The starting design is a 77-residue helical minibinder modelled against Endonuclease VII.

Target sequence: MQPIKTCVACGEIKPLEFYTKNAASPDGHIGTCKACKAKQQRERRLKAKAASVPTDKALKDAKRRRNNHLKVNYGIDELTYRKMYEEQHGVCAICKHPESIAGRQLCVDHSHITGDVRGLLCSNCNRGIGLLKDSPELLRNAFHYLTGKL

Starting binder: SKEEKLKKYAEKLAKATVPSIPSAEVLRENKHEYLHYLIGQVYEDLKEEFPEDEARRLAARVAIEVYDQLLEELESQ

Co-folded model of the target and the binder:
């Protein structure tokens, strides 16, 4: 006969194997079953996400800083950046992934020849095409090398 | 199914996020900032269930779904 325990959270009676081990407890297991602990952890994560939603002040400050940065470095404004971001669905134009580096946003990419803005890239793709000298020929050669056709 | 699980996830995240958003107008005016926030939050959850590259691709799509549901919820108030 398996030893059993009543979960203090849901009230269900379950074998001890459904409770995480805890040497400090009289029966060696915590009082909340594994299912309820998982539910509590999911609920804590949702509450933490809700608490981290940007405030109105943070949104305004971020837009102002981005607008100033964009004007100085690229000659475009926040509205132009936002339009490109929405057209690209918030992802890099090359790899189709969002920016993964904490604290960073998609980079404005521009032609070194014409100065025209081409789109938004994640930091990795932006650096990657830059290391290949923004050259379509080198990038095409790299593609063929990787597929074994060079 | 994977698609059903992701849709349910998006619904839960949207409902949890609604109280923190002042209005539908604020959500629209700051779409870029809210999508950036949502992509990060969705990716943090999906990387625990999917390979990293897949989690990144799905995060963008699911975040757009969450944004649309947020807008729907706020406009129905």
């Amino acid at each position: 006969m398996q030893p059993i325990k009543t979960c203090v959270a849901c009230g269900e009676i379950k074998p001890l194997e459904f409770y995480t081990k805890n040497a400090a407890s009289p029966d060696g297991h915590i009082g909340t079953c594994k299912a309820c602990k998982a539910k509590q952890q999911r609920e804590r994560r949702l509450k933490a996400k809700a608490a981290s939603v940007p405030t109105d002040k943070a949104l305004k400050d971020a837009k102002r800083r981005r607008n100033n940065h964009l004007k100085v470095n690229y000659g475009i404004d926040e509205l132009t950046y936002r339009k490109m971001y929405e057209e690209q669905h918030g992802v890099c134009a090359i790899c189709k992934h969002p920016e993964s580096i904490a604290g960073r946003q998609l980079c404005v990419d521009h032609s070194h020849i014409t100065g025209d803005v081409r789109g938004l890239l994640c930091s990795n793709c932006n650096r990657g095409i830059g290391l290949l000298k923004d050259s379509p020929e080198l990038l095409r050669n790299a593609f063929h090398y990787l597929t074994g056709k060079l | 199914s994977k698609e059903e699980k992701l849709k349910k996830y998006a619904e839960k995240l949207a409902k949890a996020t609604v109280p923190s958003i002042p209005s539908a107008e604020v959500l629209r005016e700051n779409k870029h900032e809210y999508l950036h926030y949502l992509i990060g939050q969705v990716y943090e959850d999906l990387k625990e269930e999917f390979p990293e590259d897949e989690a990144r691709r799905l995060a963008a799509r699911v975040a757009i779904e969450v944004y649309d549901q947020l807008l729907e919820e706020l406009e129905s108030q």

The binder's second helix supplies most of the interface. Its Asn30 and Glu33 reach target Leu59, Lys63 and Arg66, its Tyr34 and Tyr37 flank target Val53, and its Gln41, Asp45 and Glu48 meet target Lys49 and Arg45. The first helix lies along the target from Leu46 to Val53, while the third touches loop residues His89 and His97 of the target.

All structures and outcomes here come from computational prediction rather than measurement. Each design is built on, and compared with, the best so far, called the template.

## Design 1: Asn30Trp and Leu35Glu

With Asn30Trp and Leu35Glu, the design is predicted to bind worse. In the template, Asn30 hydrogen-bonds to target Lys63, and Leu35 rests against target Tyr85. Losing that bond or putting a charge beside the aromatic ring could each be costly, but the model cannot place this variant reliably.

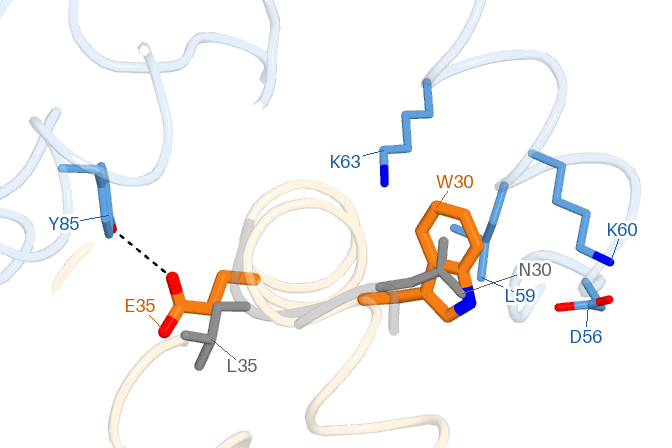
Asn30Trp and Leu35Glu near target Leu59, Lys63 and Tyr85, with old side chains gray, new ones orange and target residues blue. Here and below, any dashes link polar atoms that lie close in one sampled model; only those that persist from model to model count as bonds in the text.

## Design 2: Tyr34Phe

Tyr34Phe leaves computed binding about the same. Either ring lies against target Val53 and Leu59, suggesting that the tyrosine hydroxyl adds little on this nonpolar patch. The template keeps tyrosine.

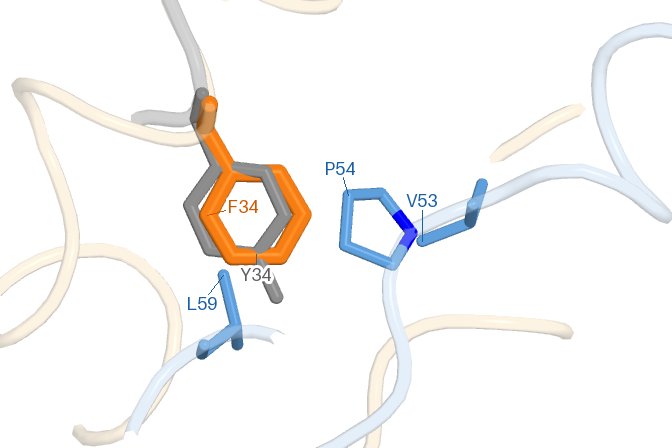
Tyr34Phe with target Val53, Pro54 and Leu59.

## Design 3: Ser20Leu and Ile21Arg

The pair Ser20Leu and Ile21Arg comes out behind in the prediction. Ser20, on the first helix, hydrogen-bonds to the backbone of target Ala50, which a leucine side chain cannot do. Ile21, in the following loop, only grazes target Val53. The variant has no dependable modelled position, so the lost bond is only a possible cause.

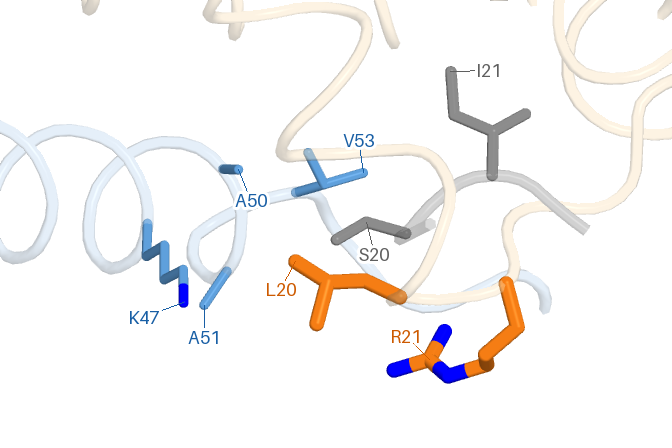
Ser20Leu and Ile21Arg beside target Ala50, Ala51 and Val53.

## Design 4: Tyr34Ile

Tyr34Ile is computed to be unfavorable. How the new side chain sits is uncertain, but phenylalanine was tolerated here, so being hydrophobic seems insufficient. A flat ring may span target Val53 and Leu59 in a way that the shorter, branched isoleucine cannot.

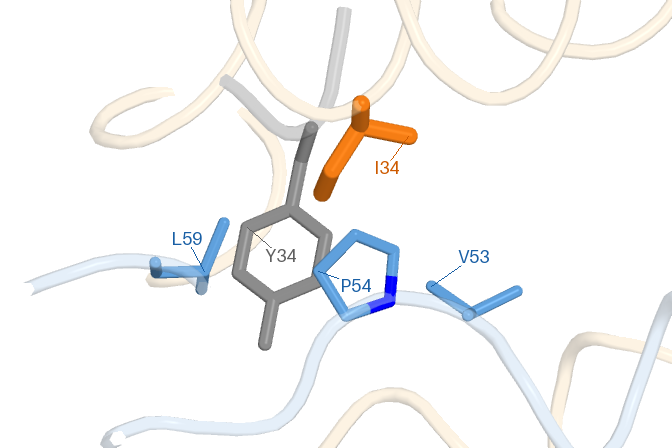
Tyr34Ile near target Val53, Pro54 and Leu59.

## Design 5: Glu29Asn and Asn30Ile

Computed binding goes down with Glu29Asn and Asn30Ile. Glu29 bonds to target Lys63 and Arg82 through its backbone, which asparagine could in principle also do. Isoleucine, however, lacks the amide that links Asn30 to target Lys63. That may matter, though the predicted complex is too uncertain to tell.

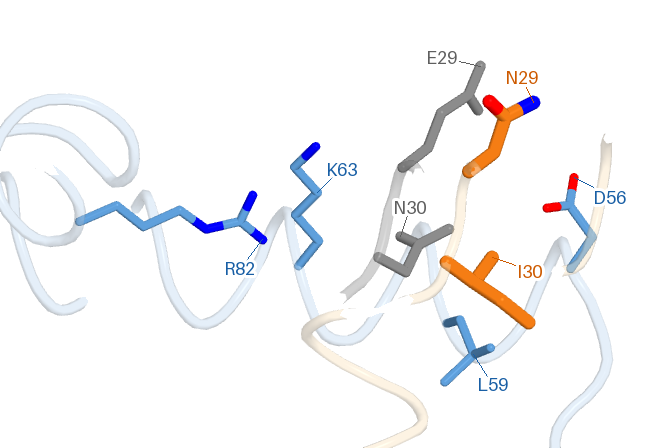
Glu29Asn and Asn30Ile with target Leu59, Lys63 and Arg82.

## Design 6: Tyr37Trp

The Tyr37Trp design is predicted to bind better and becomes the template. Tyrosine hydrogen-bonds to the backbone of target Lys49, whereas tryptophan bonds to target Ser52 and still covers Ser52, Val53 and Pro54. Nearby, binder Thr17 gains contact with target Val53, and binder Tyr34 trades that residue for target Pro54. The larger ring, with its NH donor, probably fits better where the target's helix gives way to a loop.

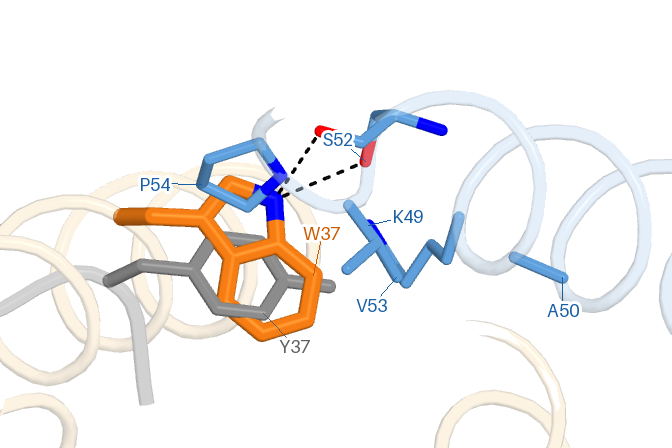
Tyr37Trp against target Lys49, Ser52, Val53 and Pro54.

## Design 7: Trp37Tyr and Gln41Trp

Combining Trp37Tyr with Gln41Trp makes the design less likely to bind, by the model. Trp41 touches target Leu46, Lys49 and Ala50 but gives up glutamine's hydrogen bonds to Lys49, which also loses its salt bridge to binder Asp45. Undoing the previous substitution could itself explain the drop, so the effect of Trp41 is unresolved.

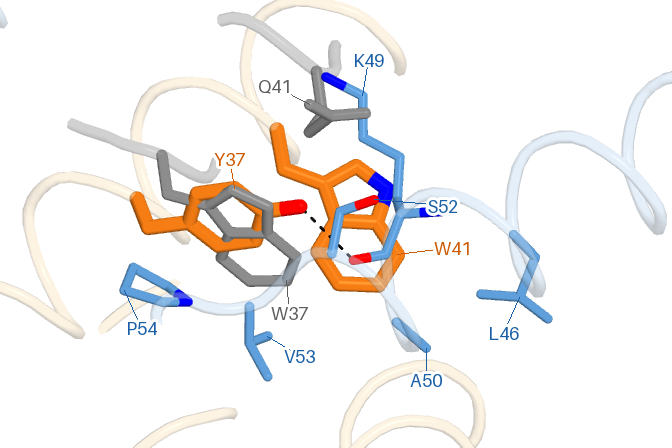
Trp37Tyr and Gln41Trp alongside target Leu46, Lys49, Val53 and Pro54.

## Design 8: Lys12Arg

Lys12Arg makes no clear difference to the prediction and is not kept. On the first helix, lysine hardly reaches target Leu46. Arginine meets target Arg42, but the added contact brings two positive charges together, perhaps cancelling any benefit.

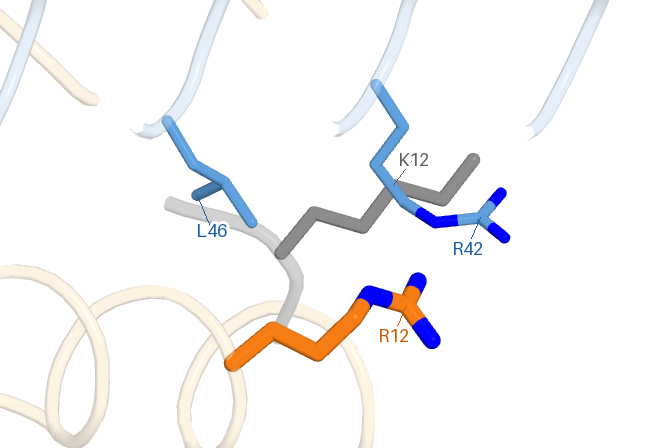
Lys12Arg near target Arg42 and Leu46.

## Design 9: His32Asp

His32Asp comes out level in the prediction, so histidine stays. It hydrogen-bonds to target Arg66 and Tyr81 and also touches target Tyr85 and Gln105. Aspartate exchanges this spread of contacts for a salt bridge with Arg66, close to the target's negative Glu78. The gains and losses appear to balance.

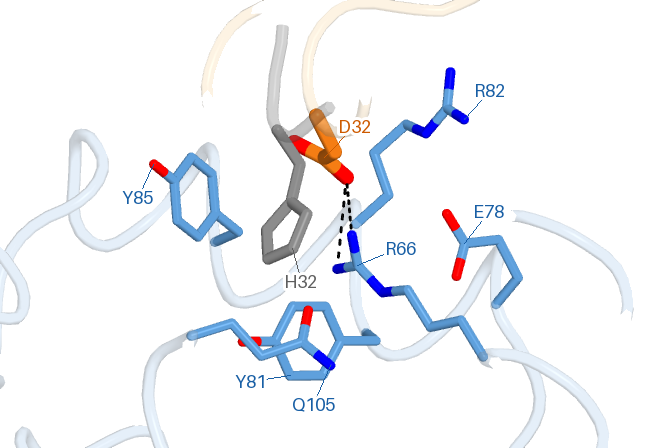
His32Asp among target Arg66, Glu78, Tyr81 and Tyr85.

## Design 10: Lys31Trp and Ala60Asn

Together, Lys31Trp and Ala60Asn are computed to be roughly neutral, and neither is kept. Lys31 only skims the target, while tryptophan lies along target Tyr81, Arg82 and Tyr85 and bonds to Glu78. On the third helix, Asn60 adds a bond to the backbone of target His89. However, binder Glu29 and Asn30 each lose a hydrogen bond, which may offset these additions.

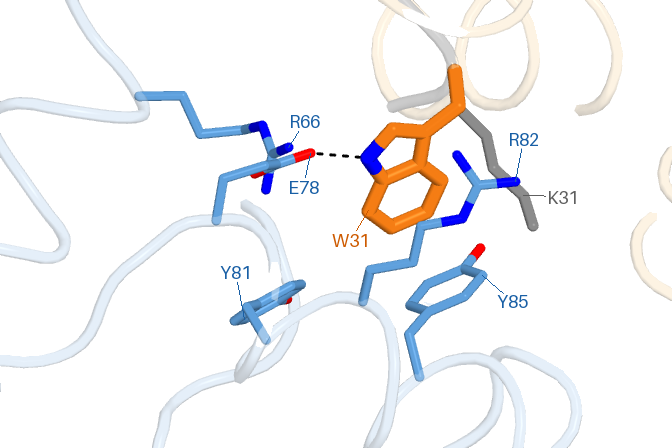
Lys31Trp by target Glu78, Tyr81, Arg82 and Tyr85, with the old binder laid onto the new pose.

## Design 11: Thr17Ile and His32Ile

Computed binding goes up with Thr17Ile and His32Ile, and both enter the template. On the first helix, Ile17 meets target Ala50 and Val53, where threonine met Lys49 and Val53. Ile32 gives up histidine's hydrogen bonds and nestles against target Tyr81, Arg82 and Tyr85. Both sites offer nonpolar surface that plausibly suits isoleucine, but the two contributions cannot be separated.

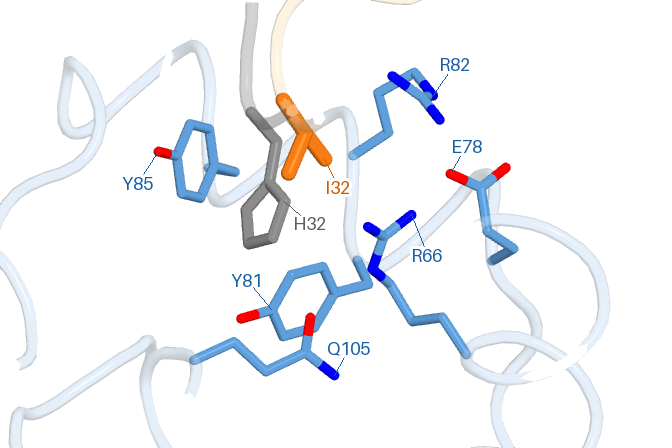
His32Ile with target Arg66, Tyr81, Arg82 and Tyr85.

## Design 12: Ser20Leu and Ala60Leu

The design carrying Ser20Leu and Ala60Leu is predicted to bind far worse. Leu20 touches target Ala50 and Val53 but lacks serine's bond to the Ala50 backbone. Leu60 loses alanine's contact with target Pro98 and only brushes Glu99 and Ser100 in that loop. Either site may be poorly suited to a bulky hydrocarbon.

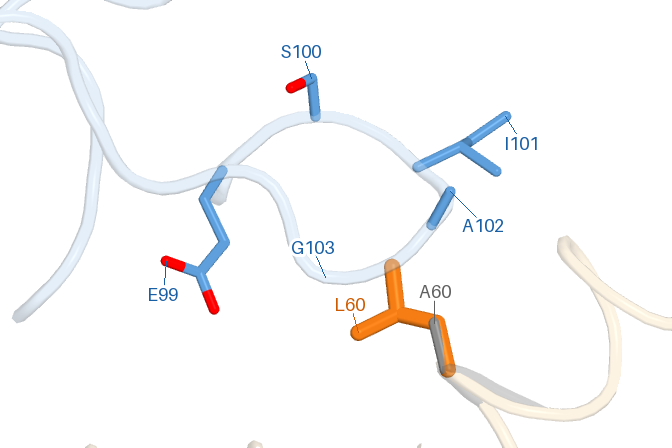
Ala60Leu near target Glu99, Ser100 and Ile101, with the old binder superimposed on the new pose.

## Design 13: Asn30Glu

Asn30Glu falls far behind in the prediction. A negative charge might seem a good match for target Lys60 and Lys63, yet glutamate touches them without forming a salt bridge, and asparagine's hydrogen bond to Lys63 disappears. The binder also shifts, its first helix losing contacts with target Leu46, Lys49 and Ala50 and gaining others at Lys39 and Arg42. The short, neutral amide may help hold the binder in register.

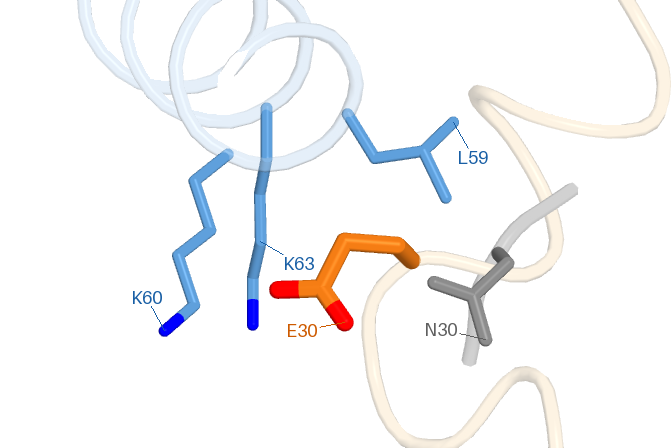
Asn30Glu beside target Leu59, Lys60 and Lys63, with the old binder overlaid on the new pose.

## Design 14: Ile17Val

Predicted binding is essentially unchanged by Ile17Val, and the template retains isoleucine. Valine, one carbon smaller, scarcely reaches target Ala50 and Val53. Close packing here therefore seems dispensable, which hints, without proving it, that Ile32 matters more in design 11.

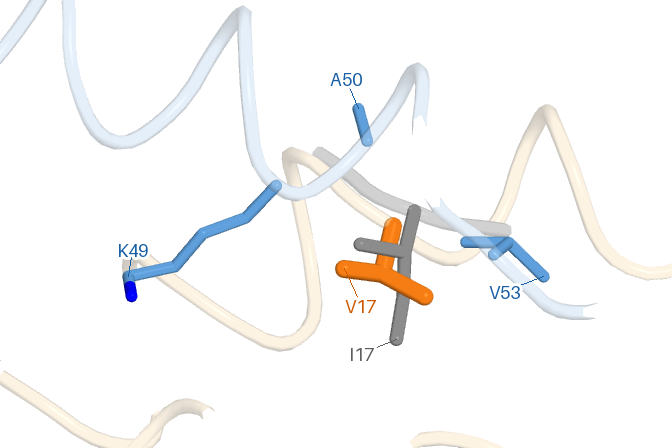
Ile17Val near target Lys49, Ala50 and Val53.

## Design 15: Ser20Trp and Glu33Tyr

Ser20Trp with Glu33Tyr is computed to be unfavorable. Trp20 spreads over target Ala50, Ala51 and Val53 without serine's hydrogen bond. Tyr33 bonds to target Glu78 and removes the like-charge pairing there, but forfeits glutamate's salt bridges to target Arg66 and Arg82. The added aromatic surface apparently does not repay the lost polar interactions.

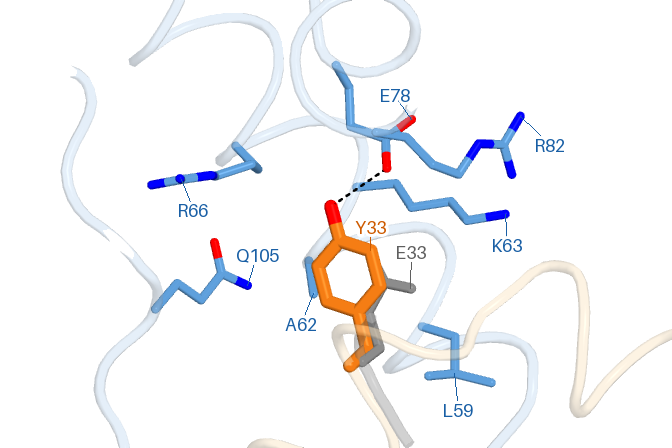
Glu33Tyr among target Lys63, Arg66, Glu78 and Arg82.

## Design 16: Arg56Asp and Ile64Trp

With Arg56Asp and Ile64Trp, the design comes out ahead in the prediction and becomes the template. Both sit on the third helix. Arg56 simply touches target Ser100, while aspartate also hydrogen-bonds to the backbone of target Ile101 and Ala102, plausibly because a loop's exposed NH groups suit a carboxylate. Trp64 reaches target Gly90, where isoleucine had no consistent partner. Binder His36 and Ile39 also gain contacts with target Glu99. Either substitution, or both, could be responsible.

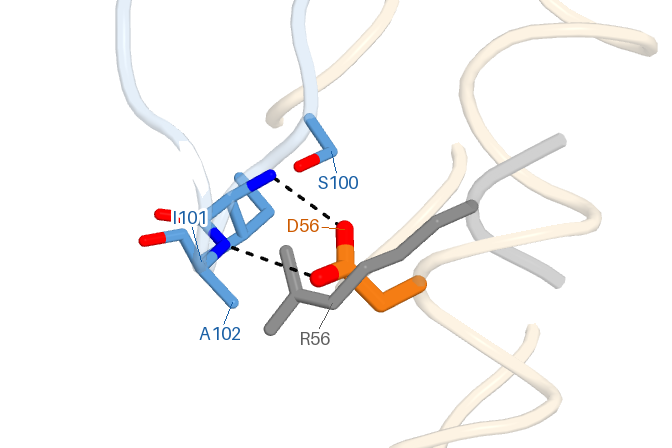
Arg56Asp with target Ser100, Ile101 and Ala102.

## Design 17: Leu13Gly and Glu33Arg

Leu13Gly and Glu33Arg make binding far less likely, by the model. Glycine removes the side chain that lies against target Leu46 and Lys49, and it tends to loosen helices. Arg33 reverses the charge facing target Arg66 and Arg82. Both are plausible costs, though no trustworthy arrangement of the complex emerges to check them against.

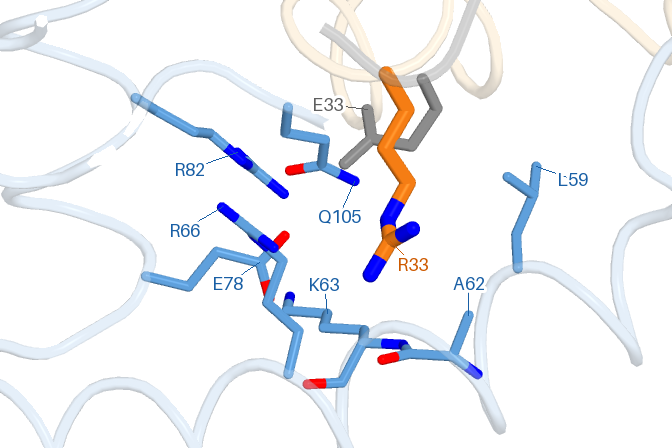
Glu33Arg near target Lys63, Arg66, Glu78 and Arg82.

## Design 18: Glu33Met and Ala60Lys

Computed binding drops sharply with Glu33Met and Ala60Lys. Met33 touches only target Ala62, abandoning the salt bridges to the target's arginines. Lys60 stays against target Pro98 and bonds to the backbone of target Glu99, but binder His36 loses its own bond to that residue. The missing charge at position 33 is a likely cause, though the lysine may contribute.

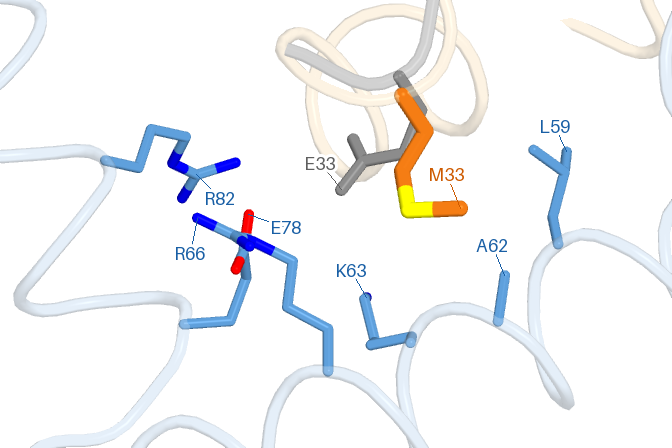
Glu33Met beside target Ala62, Arg66 and Arg82.

## What this target wants

The best design overall is design 16, which is predicted to bind far better than the start and has a confidently modelled interface.

Final sequence: SKEEKLKKYAEKLAKAIVPSIPSAEVLRENKIEYLHWLIGQVYEDLKEEFPEDEADRLAARVAWEVYDQLLEELESQ

It carries Thr17Ile, His32Ile, Tyr37Trp, Arg56Asp and Ile64Trp.

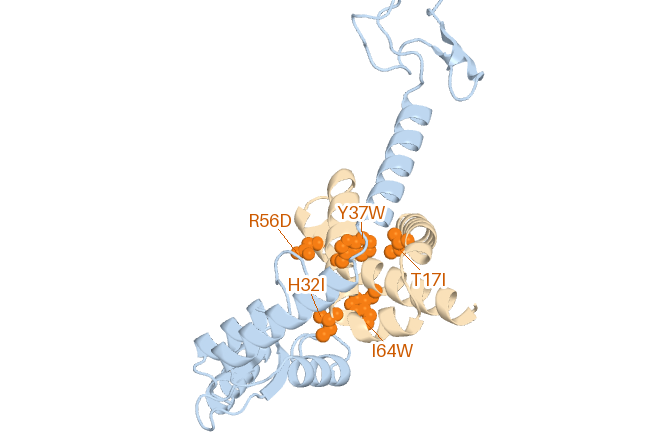
The whole final complex, with the target pale blue, the binder pale orange and side chains that differ from the start as orange spheres.

The predictions favor a second helix that combines nonpolar packing with well-placed polar groups. Single substitutions give the clearest evidence: tryptophan at binder position 37 over target Ser52 to Pro54, an aromatic ring at 34 beside target Leu59, and asparagine at 30 facing target Lys63. Paired substitutions suggest keeping glutamate at 33 for target Arg66 and Arg82, and isoleucine at 32 for target Tyr81 and Tyr85. Binder Gln41, Asp45 and Glu48 complement target Lys49 and Arg45, although none is varied alone.

On the flanking helices, the favored design has serine at 20 and aspartate at 56 bonding to the target's backbone, with leucine at 13, alanine at 60 and tryptophan at 64 supplying nonpolar contact. These preferences also rest on paired substitutions. Binder positions 12, 17 and 31 appear more forgiving.

The predictions argue against removing the ring at 34 or replacing the asparagine at 30, and, less directly, against bulk at 20 or losing the negative charge at 33. Extra contact alone is a poor guide, since a larger side chain can touch more of this target while displacing a hydrogen bond or salt bridge that seems to matter more.